# A minibinder for a response regulator receiver domain

The target is a response regulator receiver domain-containing protein from Pseudomonadaceae.

Target sequence: MNKILLIDDDEDILVELQESMMLLGFVCRCASNAKLALIELDRNPDIALIISDLRMPDQSGLRLLQILNERYTEGHRIPIIITSGHADMDDVITLFRNGAADFLPKPIHYEHLVEQLKRFFPEHQMG

Starting binder sequence: PSYFNPAYRRLYFEGLDYLEELKKKGLVVYESFIRIARLIIESFEKGRKVEEVKKEIEEILKNQ

Backbone model:
């Protein structure tokens, strides 16, 4: 059973995303900042996808992306999707150059979320 | 899929360089920029032919 880590400092967004993921048949862990996210990753080796806000109170999603790239070898890297309501084109290019698996502008549309879940979990049956 | 095929790795960064040029020249709106960026990344993952990807990019730009 693959888990998804959801990272956002807005608890209402976390609850909404978690509910959507549960309806699609995914188990989620939630973190409100980068420090808690790293703890969740240490405790849950079955996390197979990270969806993270770009702006967090302690460290940016870009910095988290860089930290995780340094921790994992290429064969064991967890895909990281970055979300934001305020990222400009320069931000997006920087995220992709640093190995982000995708960028989803907020508000996250349900069909785009399903599309990305199918990309990373092609064997998973939705709903 | 092959995570770091050297041929696709070079095309990946060349694609991002091209996208950055489009931005600098004002030739792409934000929504098209996101679509093109995603297309480049997914093409790296899927091993798509460069000519197919270029054709899709041109179509996106034409319809913005």
């Amino acid at each position: 059973m693959n888990k998804i880590l959801l990272i956002d400092d807005d608890e209402d967004i976390l609850v909404e995303l978690q509910e959507s993921m549960m309806l699609l048949g995914f188990v989620c862990r939630c973190a409100s900042n980068a420090k808690l996210a790293l703890i969740e990753l240490d405790r849950n080796p079955d996390i197979a996808l990270i969806i993270s806000d770009l702006r967090m109170p302690d460290q940016s999603g870009l910095r988290l992306l860089q930290i995780l790239n340094e921790r994992y070898t290429e064969g064991h890297r967890i895909p990281i999707i970055i979300t934001s309501g305020h990222a400009d084109m320069d931000d997006v290019i920087t995220l992709f150059r640093n190995g982000a698996a995708d960028f989803l502008p907020k508000p996250i549309h349900y069909e785009h979320l399903v599309e990305q879940l199918k990309r990373f979990f092609p064997e998973h049956q939705m709903g | 899929p092959s995570y770091f095929n050297p041929a696709y790795r070079r095309l990946y960064f060349e694609g991002l360089d091209y996208l950055e040029e489009l931005k600098k020249k004002g030739l792409v709106v934000y929504e098209s920029f996101i679509r093109i960026a995603r297309l480049i990344i997914e093409s790296f993952e899927k091993g798509r032919k460069v000519e197919e990807v270029k054709k899709e990019i041109e179509e996106i730009l034409k319809n913005q």

All structures and binding effects described here are computed predictions, not measurements.

1. The first trial makes the changes D17R and K23R in the parent, meaning the best binder so far, here the starting sequence. In the binder's first helix, D17 forms a salt bridge with target R97, while K23 pairs with target D90 and rests against M89 and I93. The variant is predicted to bind far worse, and its placement is uncertain. Facing R97 with another positive charge probably replaces attraction with repulsion, though K23R may also contribute. The parent stays.

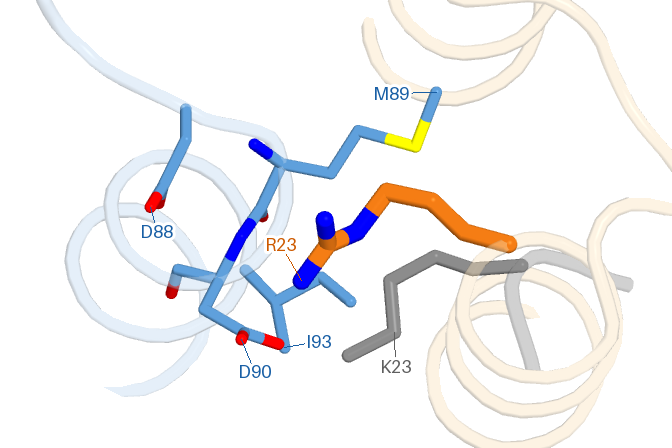
K23R near target M89, D90 and I93, with the variant overlaid on the parent's pose; old side chains are gray, new ones orange and target residues blue. Dashes in these pictures mark polar contacts in a single prediction; only those that persist from model to model count as bonds in the text.

2. Y3F and V29I alter binder loop residues that only graze target R77 and M89, respectively. Predicted binding is about the same. F3 settles against target G99, and I29 still just brushes M89. Both positions seem peripheral, and neither change is kept.

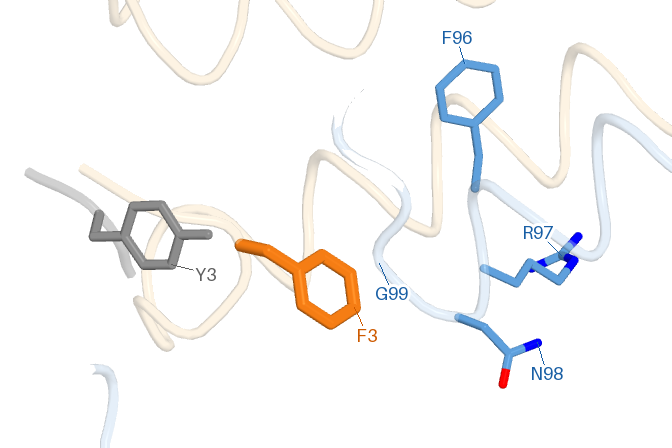
Y3F near target F96, R97 and G99, with the parent overlaid on the variant's pose.

3. Next come Y3Q and F4H, near the binder's N terminus, where Y3 skims target R77 and F4 skims E74 and R77. The modelled interaction is essentially unchanged, so the parent stays. H4 gains a hydrogen bond to R77, while Q3 remains marginal. An exposed hydrogen bond may add little because water can satisfy the same groups.

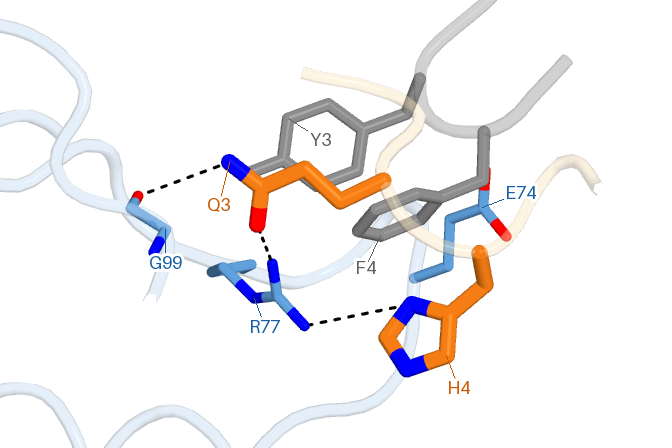
Y3Q and F4H near target E74 and R77, with the parent overlaid on the variant's pose.

4. This trial pairs F4L with V29I. The old residues lightly touch the target, F4 at E74 and R77 and V29 at M89. The variant is predicted to bind about as well as the parent and is set aside. L4 grazes E74 and I29 grazes M89, probably too lightly for their shapes to matter.

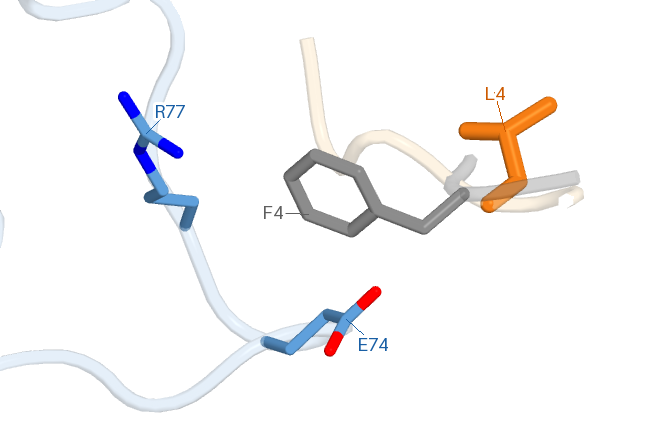
F4L beside target E74 and R77.

5. L16M and I41D change one residue in each binder helix. Both lie against target F96, and L16 also meets R97. Predicted binding is much weaker, with no reliable bound arrangement, and the pair is dropped. Methionine stays hydrophobic, so the likelier culprit is aspartate, whose charge would be costly to bury beside an aromatic ring.

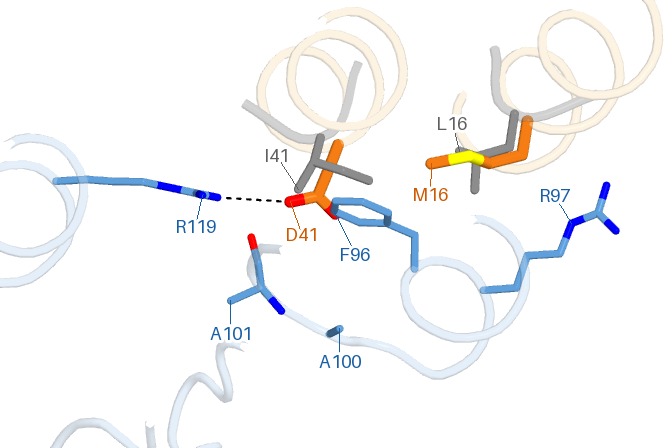
I41D and L16M around target F96, R97 and A101.

6. Y3N accompanies Y30F. Binder Y3 brushes target R77, while Y30, in the second helix, hydrogen-bonds to the backbone of target A87 and leans on D88 and M89. Predicted binding holds steady, and the parent remains. N3 skims target G75. F30 loses the hydrogen bond but keeps D88 and M89 and reaches V92 and F103, so hydrophobic contact may make up for the missing hydroxyl.

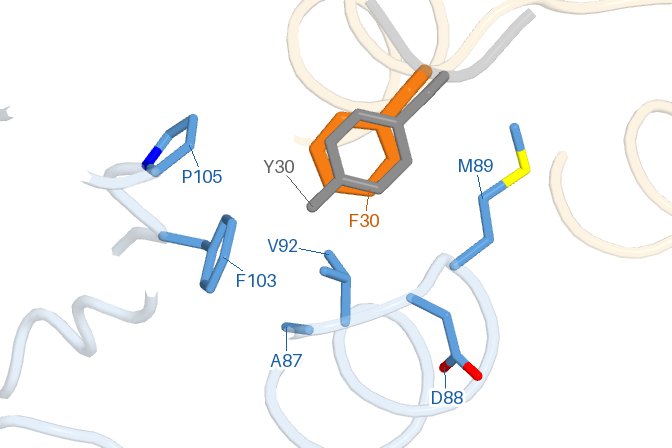
Y30F among target A87, D88, M89, V92 and F103.

7. Here F4L is combined with Y12W. F4 lies at the fringe of target E74 and R77, and Y12, in the first helix, hydrogen-bonds to the backbone of target F96. The modelled interaction is about as strong as before. L4 now meets target G75, and W12 trades its hydrogen bond for contact with G99. That bond appears replaceable, but the pair is not carried forward.

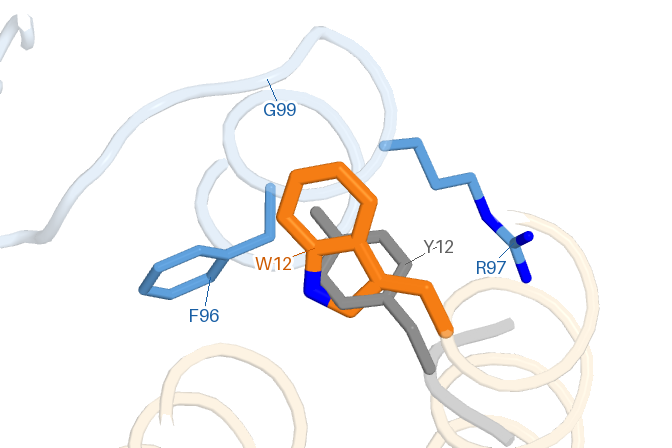
Y12W near target F96, R97 and G99.

8. F4L is now tried with L16F. Binder F4 grazes target E74 and R77, whereas L16 sits against F96 and R97. This variant is predicted to bind worse and is discarded. L4 has no lasting contact, and F16 keeps F96 but loses R97. New contacts from binder K23 to target D90 and binder V28 to target M89 do not compensate. Since F4L was tolerated earlier, the rigid ring at position 16 probably fits less well than leucine.

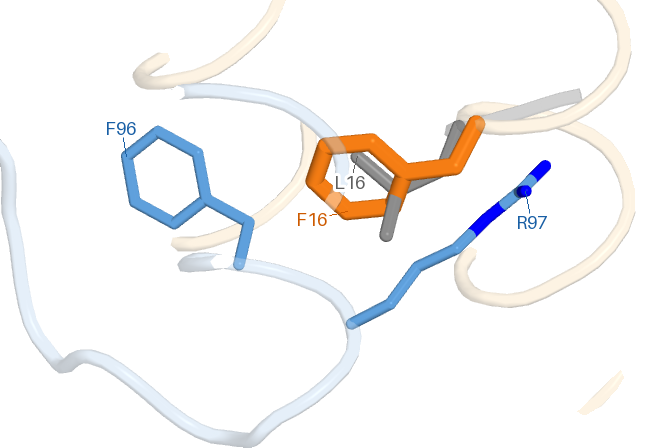
L16F beside target F96 and R97.

9. L16W and R38L replace the leucine against target F96 and R97 and a second-helix arginine. That arginine lies along target D102, forms a salt bridge with it and hydrogen-bonds to the backbone of F103. The modelled interaction gets far weaker, leaving the binding geometry unresolved. Tryptophan may crowd its site, and leucine cannot make arginine's polar bonds. Either could explain the loss, and neither is kept.

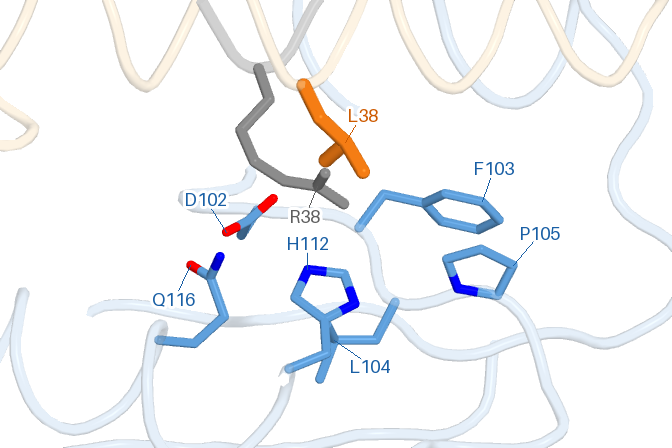
R38L near target D102, F103 and L104.

10. Y3F returns, this time with E45Q. Y3 makes glancing contact with target R77, and E45, in the second helix, forms a salt bridge with target R119. Predicted binding hardly moves, so the parent stays. F3 still skims R77, while Q45 hydrogen-bonds to R119. A neutral polar partner seems sufficient for this target arginine.

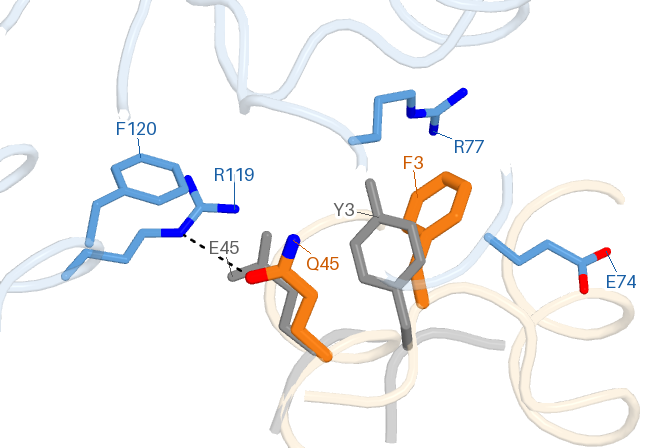
Y3F and E45Q with target E74, R77 and R119.

11. D17R and E20Y alter the first-helix acids that pair with target R97. E20 also touches target I93 and sits near the like charge of D90. The variant is predicted to bind much worse, without a dependable position on the target, and is dropped. Any relief near D90 is probably outweighed by stripping R97 of its acidic partners and placing a positive charge opposite it.

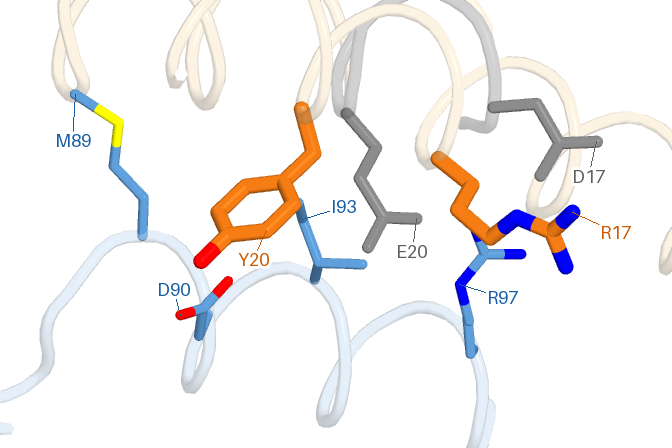
E20Y and D17R near target D90, I93 and R97, with the variant overlaid on the parent's pose.

12. Y30L and E42D shorten side chains in the second helix. Y30 bonds to the backbone of target A87 and contacts D88 and M89, while E42 rests against target R119. Predicted binding is weaker, and the parent is retained. L30 keeps only M89, and D42 forms a salt bridge with R119. Binder L16 gains target I93 as E20 loses it, and binder V28 gains M89. Reduced contact around position 30 may matter, but the effects of the changes cannot be separated.

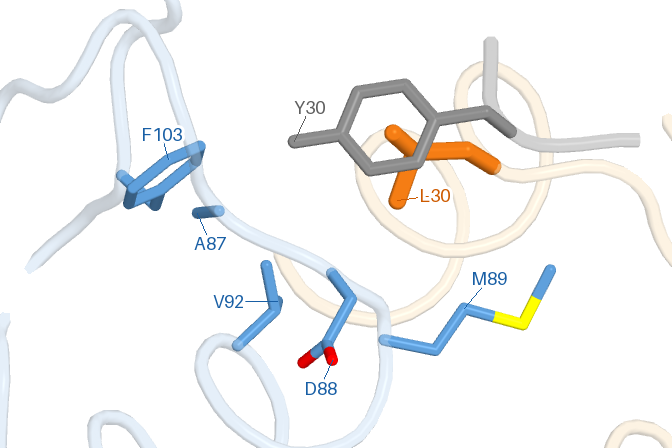
Y30L among target A87, D88, M89 and V92.

13. This trial combines K23R, at the lysine touching target M89, D90 and I93, with I41D, at the isoleucine against target F96. The modelled interaction gets much weaker, and no trustworthy complex emerges. A charge beside F96 is again a plausible cause, although K23R has also appeared in a large predicted loss. Both are left behind.

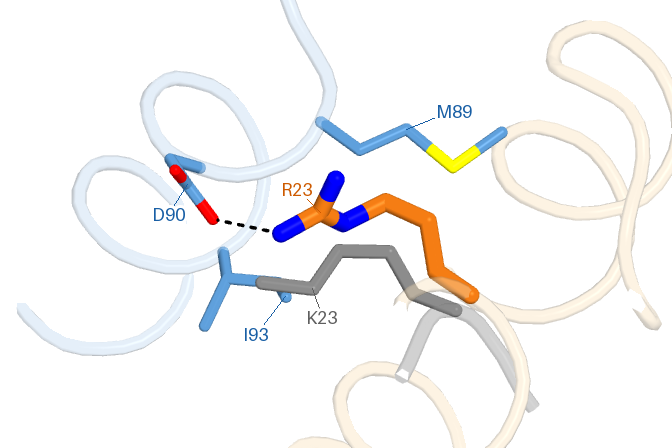
K23R beside target M89, D90 and I93.

14. F33Y and R38Y put tyrosines into the second helix. F33 covers target M89, V92 and I93, and R38 bonds to target D102 and the F103 backbone. Predicted binding is far weaker, with the binder's placement in doubt, so the parent stays. Y33 may push a hydroxyl into a hydrophobic patch, while Y38 cannot supply the salt bridge.

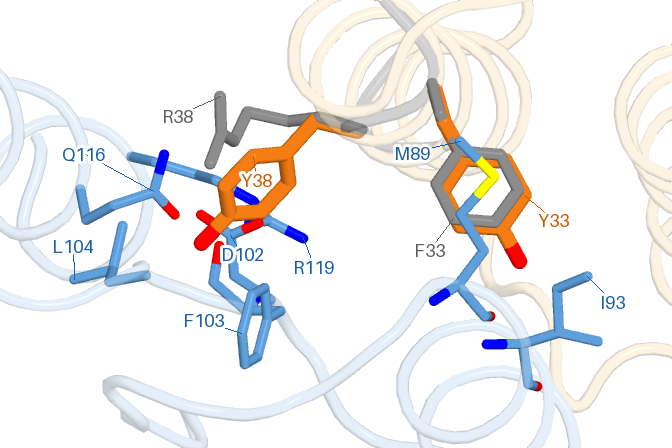
F33Y and R38Y near target M89, I93, D102 and F103, with the variant overlaid on the parent's pose.

15. F13Y, in the first helix, comes with the loop change V29A. F13 just reaches target R97, and V29 just reaches target M89. The variant is predicted to bind much like the parent and is not adopted. Both light contacts persist, suggesting that these edge positions can accommodate an added hydroxyl or a smaller side chain.

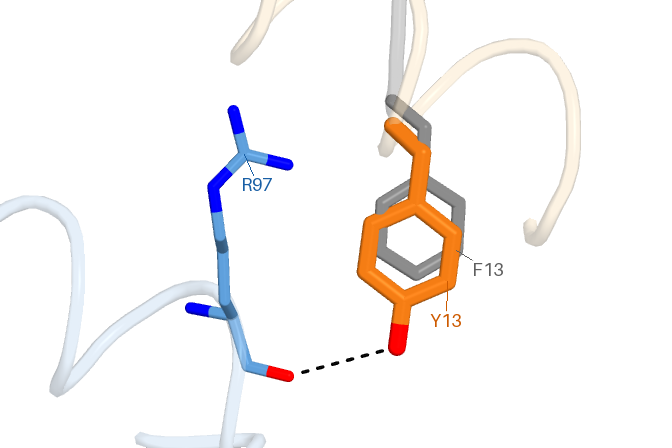
F13Y beside target R97.

16. F33D and I41V change the second-helix residues that cover target M89, V92 and I93, and target F96, respectively. Predicted binding falls sharply, no convincing arrangement is found, and the pair is discarded. Aspartate against a hydrophobic surface is the likeliest problem, though the shorter valine may also loosen contact with F96.

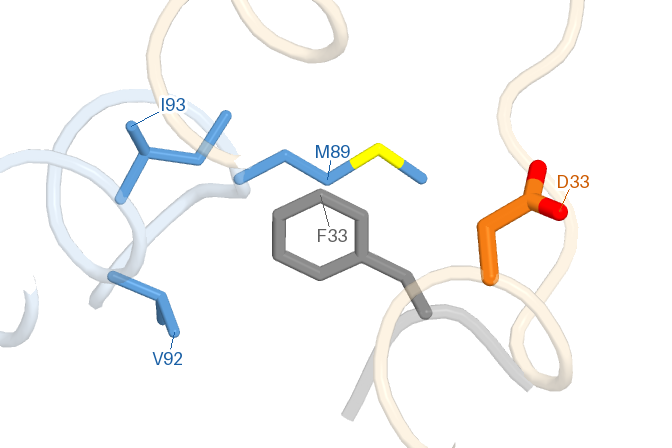
F33D near target M89, V92 and I93, with the variant overlaid on the parent's pose.

17. Y30L is now paired with A37M. Y30 contacts target D88, M89 and the A87 backbone, while the small A37, also in the second helix, faces target F96. This variant is predicted to bind better and becomes the parent. L30 nestles against M89 and V92, M37 lies against F96, and binder I34 loses contact with V92. The long, flexible methionine may cover F96 more fully than alanine. Y30L fared worse alongside E42D, which hints at a benefit from A37M, but neither is tested alone.

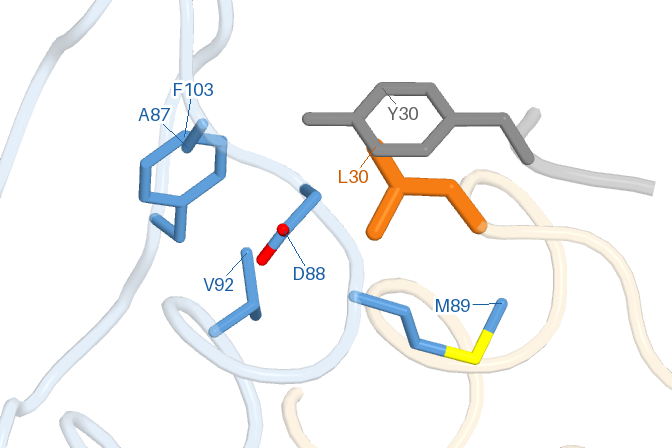
Y30L with target M89, V92 and F103.

18. A7E and F33V are made in the new parent. A7, in the first helix, has no persistent target contact, whereas F33 now touches target M89, V92, I93 and F96. The modelled interaction gets stronger, and both changes are carried forward. E7 also stays off the target, and V33 retains only M89. Binder K23 adds packing against target D90, while binder Y3 loses target E74 and binder E20 loses target I93. These contacts do not explain the gain. Valine may leave room for nearby M37, or E7 may help indirectly.

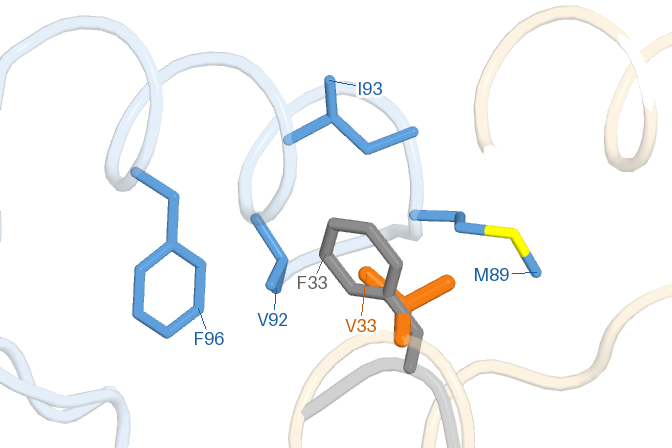
F33V beside target M89, V92, I93 and F96.

19. L16G and K23R alter the first helix of this parent. L16 lies against target I93, F96 and R97, and K23 touches target M89 and forms a salt bridge with D90. The variant is predicted to bind far worse and is not kept. R23 preserves the lysine's contacts and adds I93, but G16 only skims leucine's former partners. Glycine is the likelier cause, since it removes hydrophobic bulk and tends to destabilize helices.

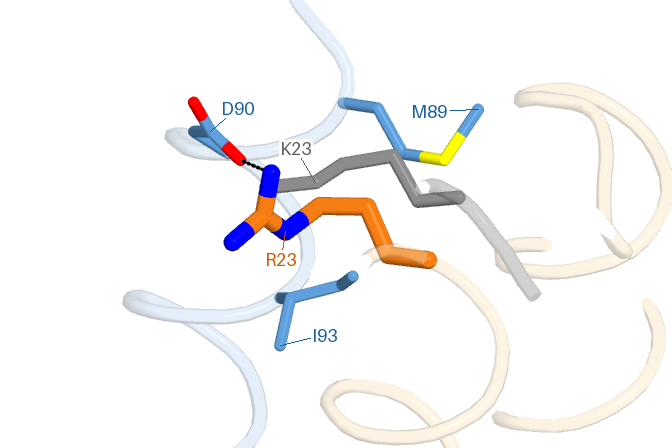
K23R with target M89, D90 and I93.

The best design overall comes from trial 18 and carries A7E, Y30L, F33V and A37M. It is predicted to bind far better than the starting binder, with a confidently modelled interface.

Final binder sequence: PSYFNPEYRRLYFEGLDYLEELKKKGLVVLESVIRIMRLIIESFEKGRKVEEVKKEIEEILKNQ

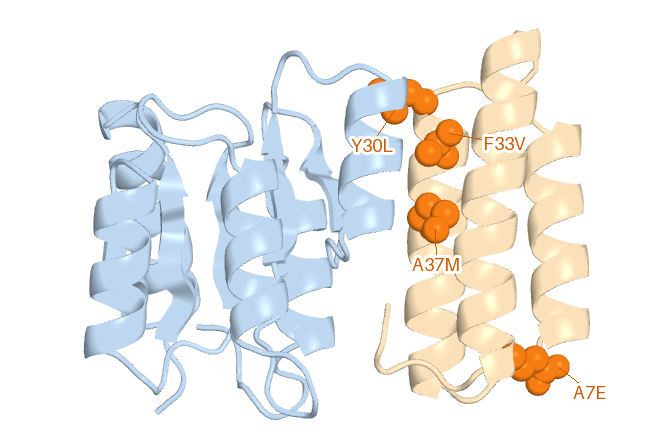
The final complex, with the target pale blue, the binder pale orange and side chains that differ from the start shown as orange spheres.

The predictions favor hydrophobic coverage of the target helix bearing M89, V92, I93 and F96. Binder L16, M37 and I41 surround F96, L30 meets M89 and V92, V33 meets M89, and I34 reaches target F103. Fit appears to matter more than size: the best design has a longer side chain at 37 and smaller ones at 30 and 33, and every variant that replaces L16 fares worse.

Around this patch, the predictions favor complementary charges: binder D17 for target R97, K23 for D90 and R38 for D102. Target R119 accepts either glutamate or glutamine at binder position 45. Binder positions 3, 4, 13 and 29 tolerate the changes tried but show no gain.

The changes to avoid are aspartate at 33 or 41, tyrosine at 33, arginine at 17, loss of R38, and aromatic residues or glycine at 16. K23R also appears only in variants with much weaker predicted binding, although its own effect is unclear. Because every trial pairs changes, these preferences for single positions remain inferences.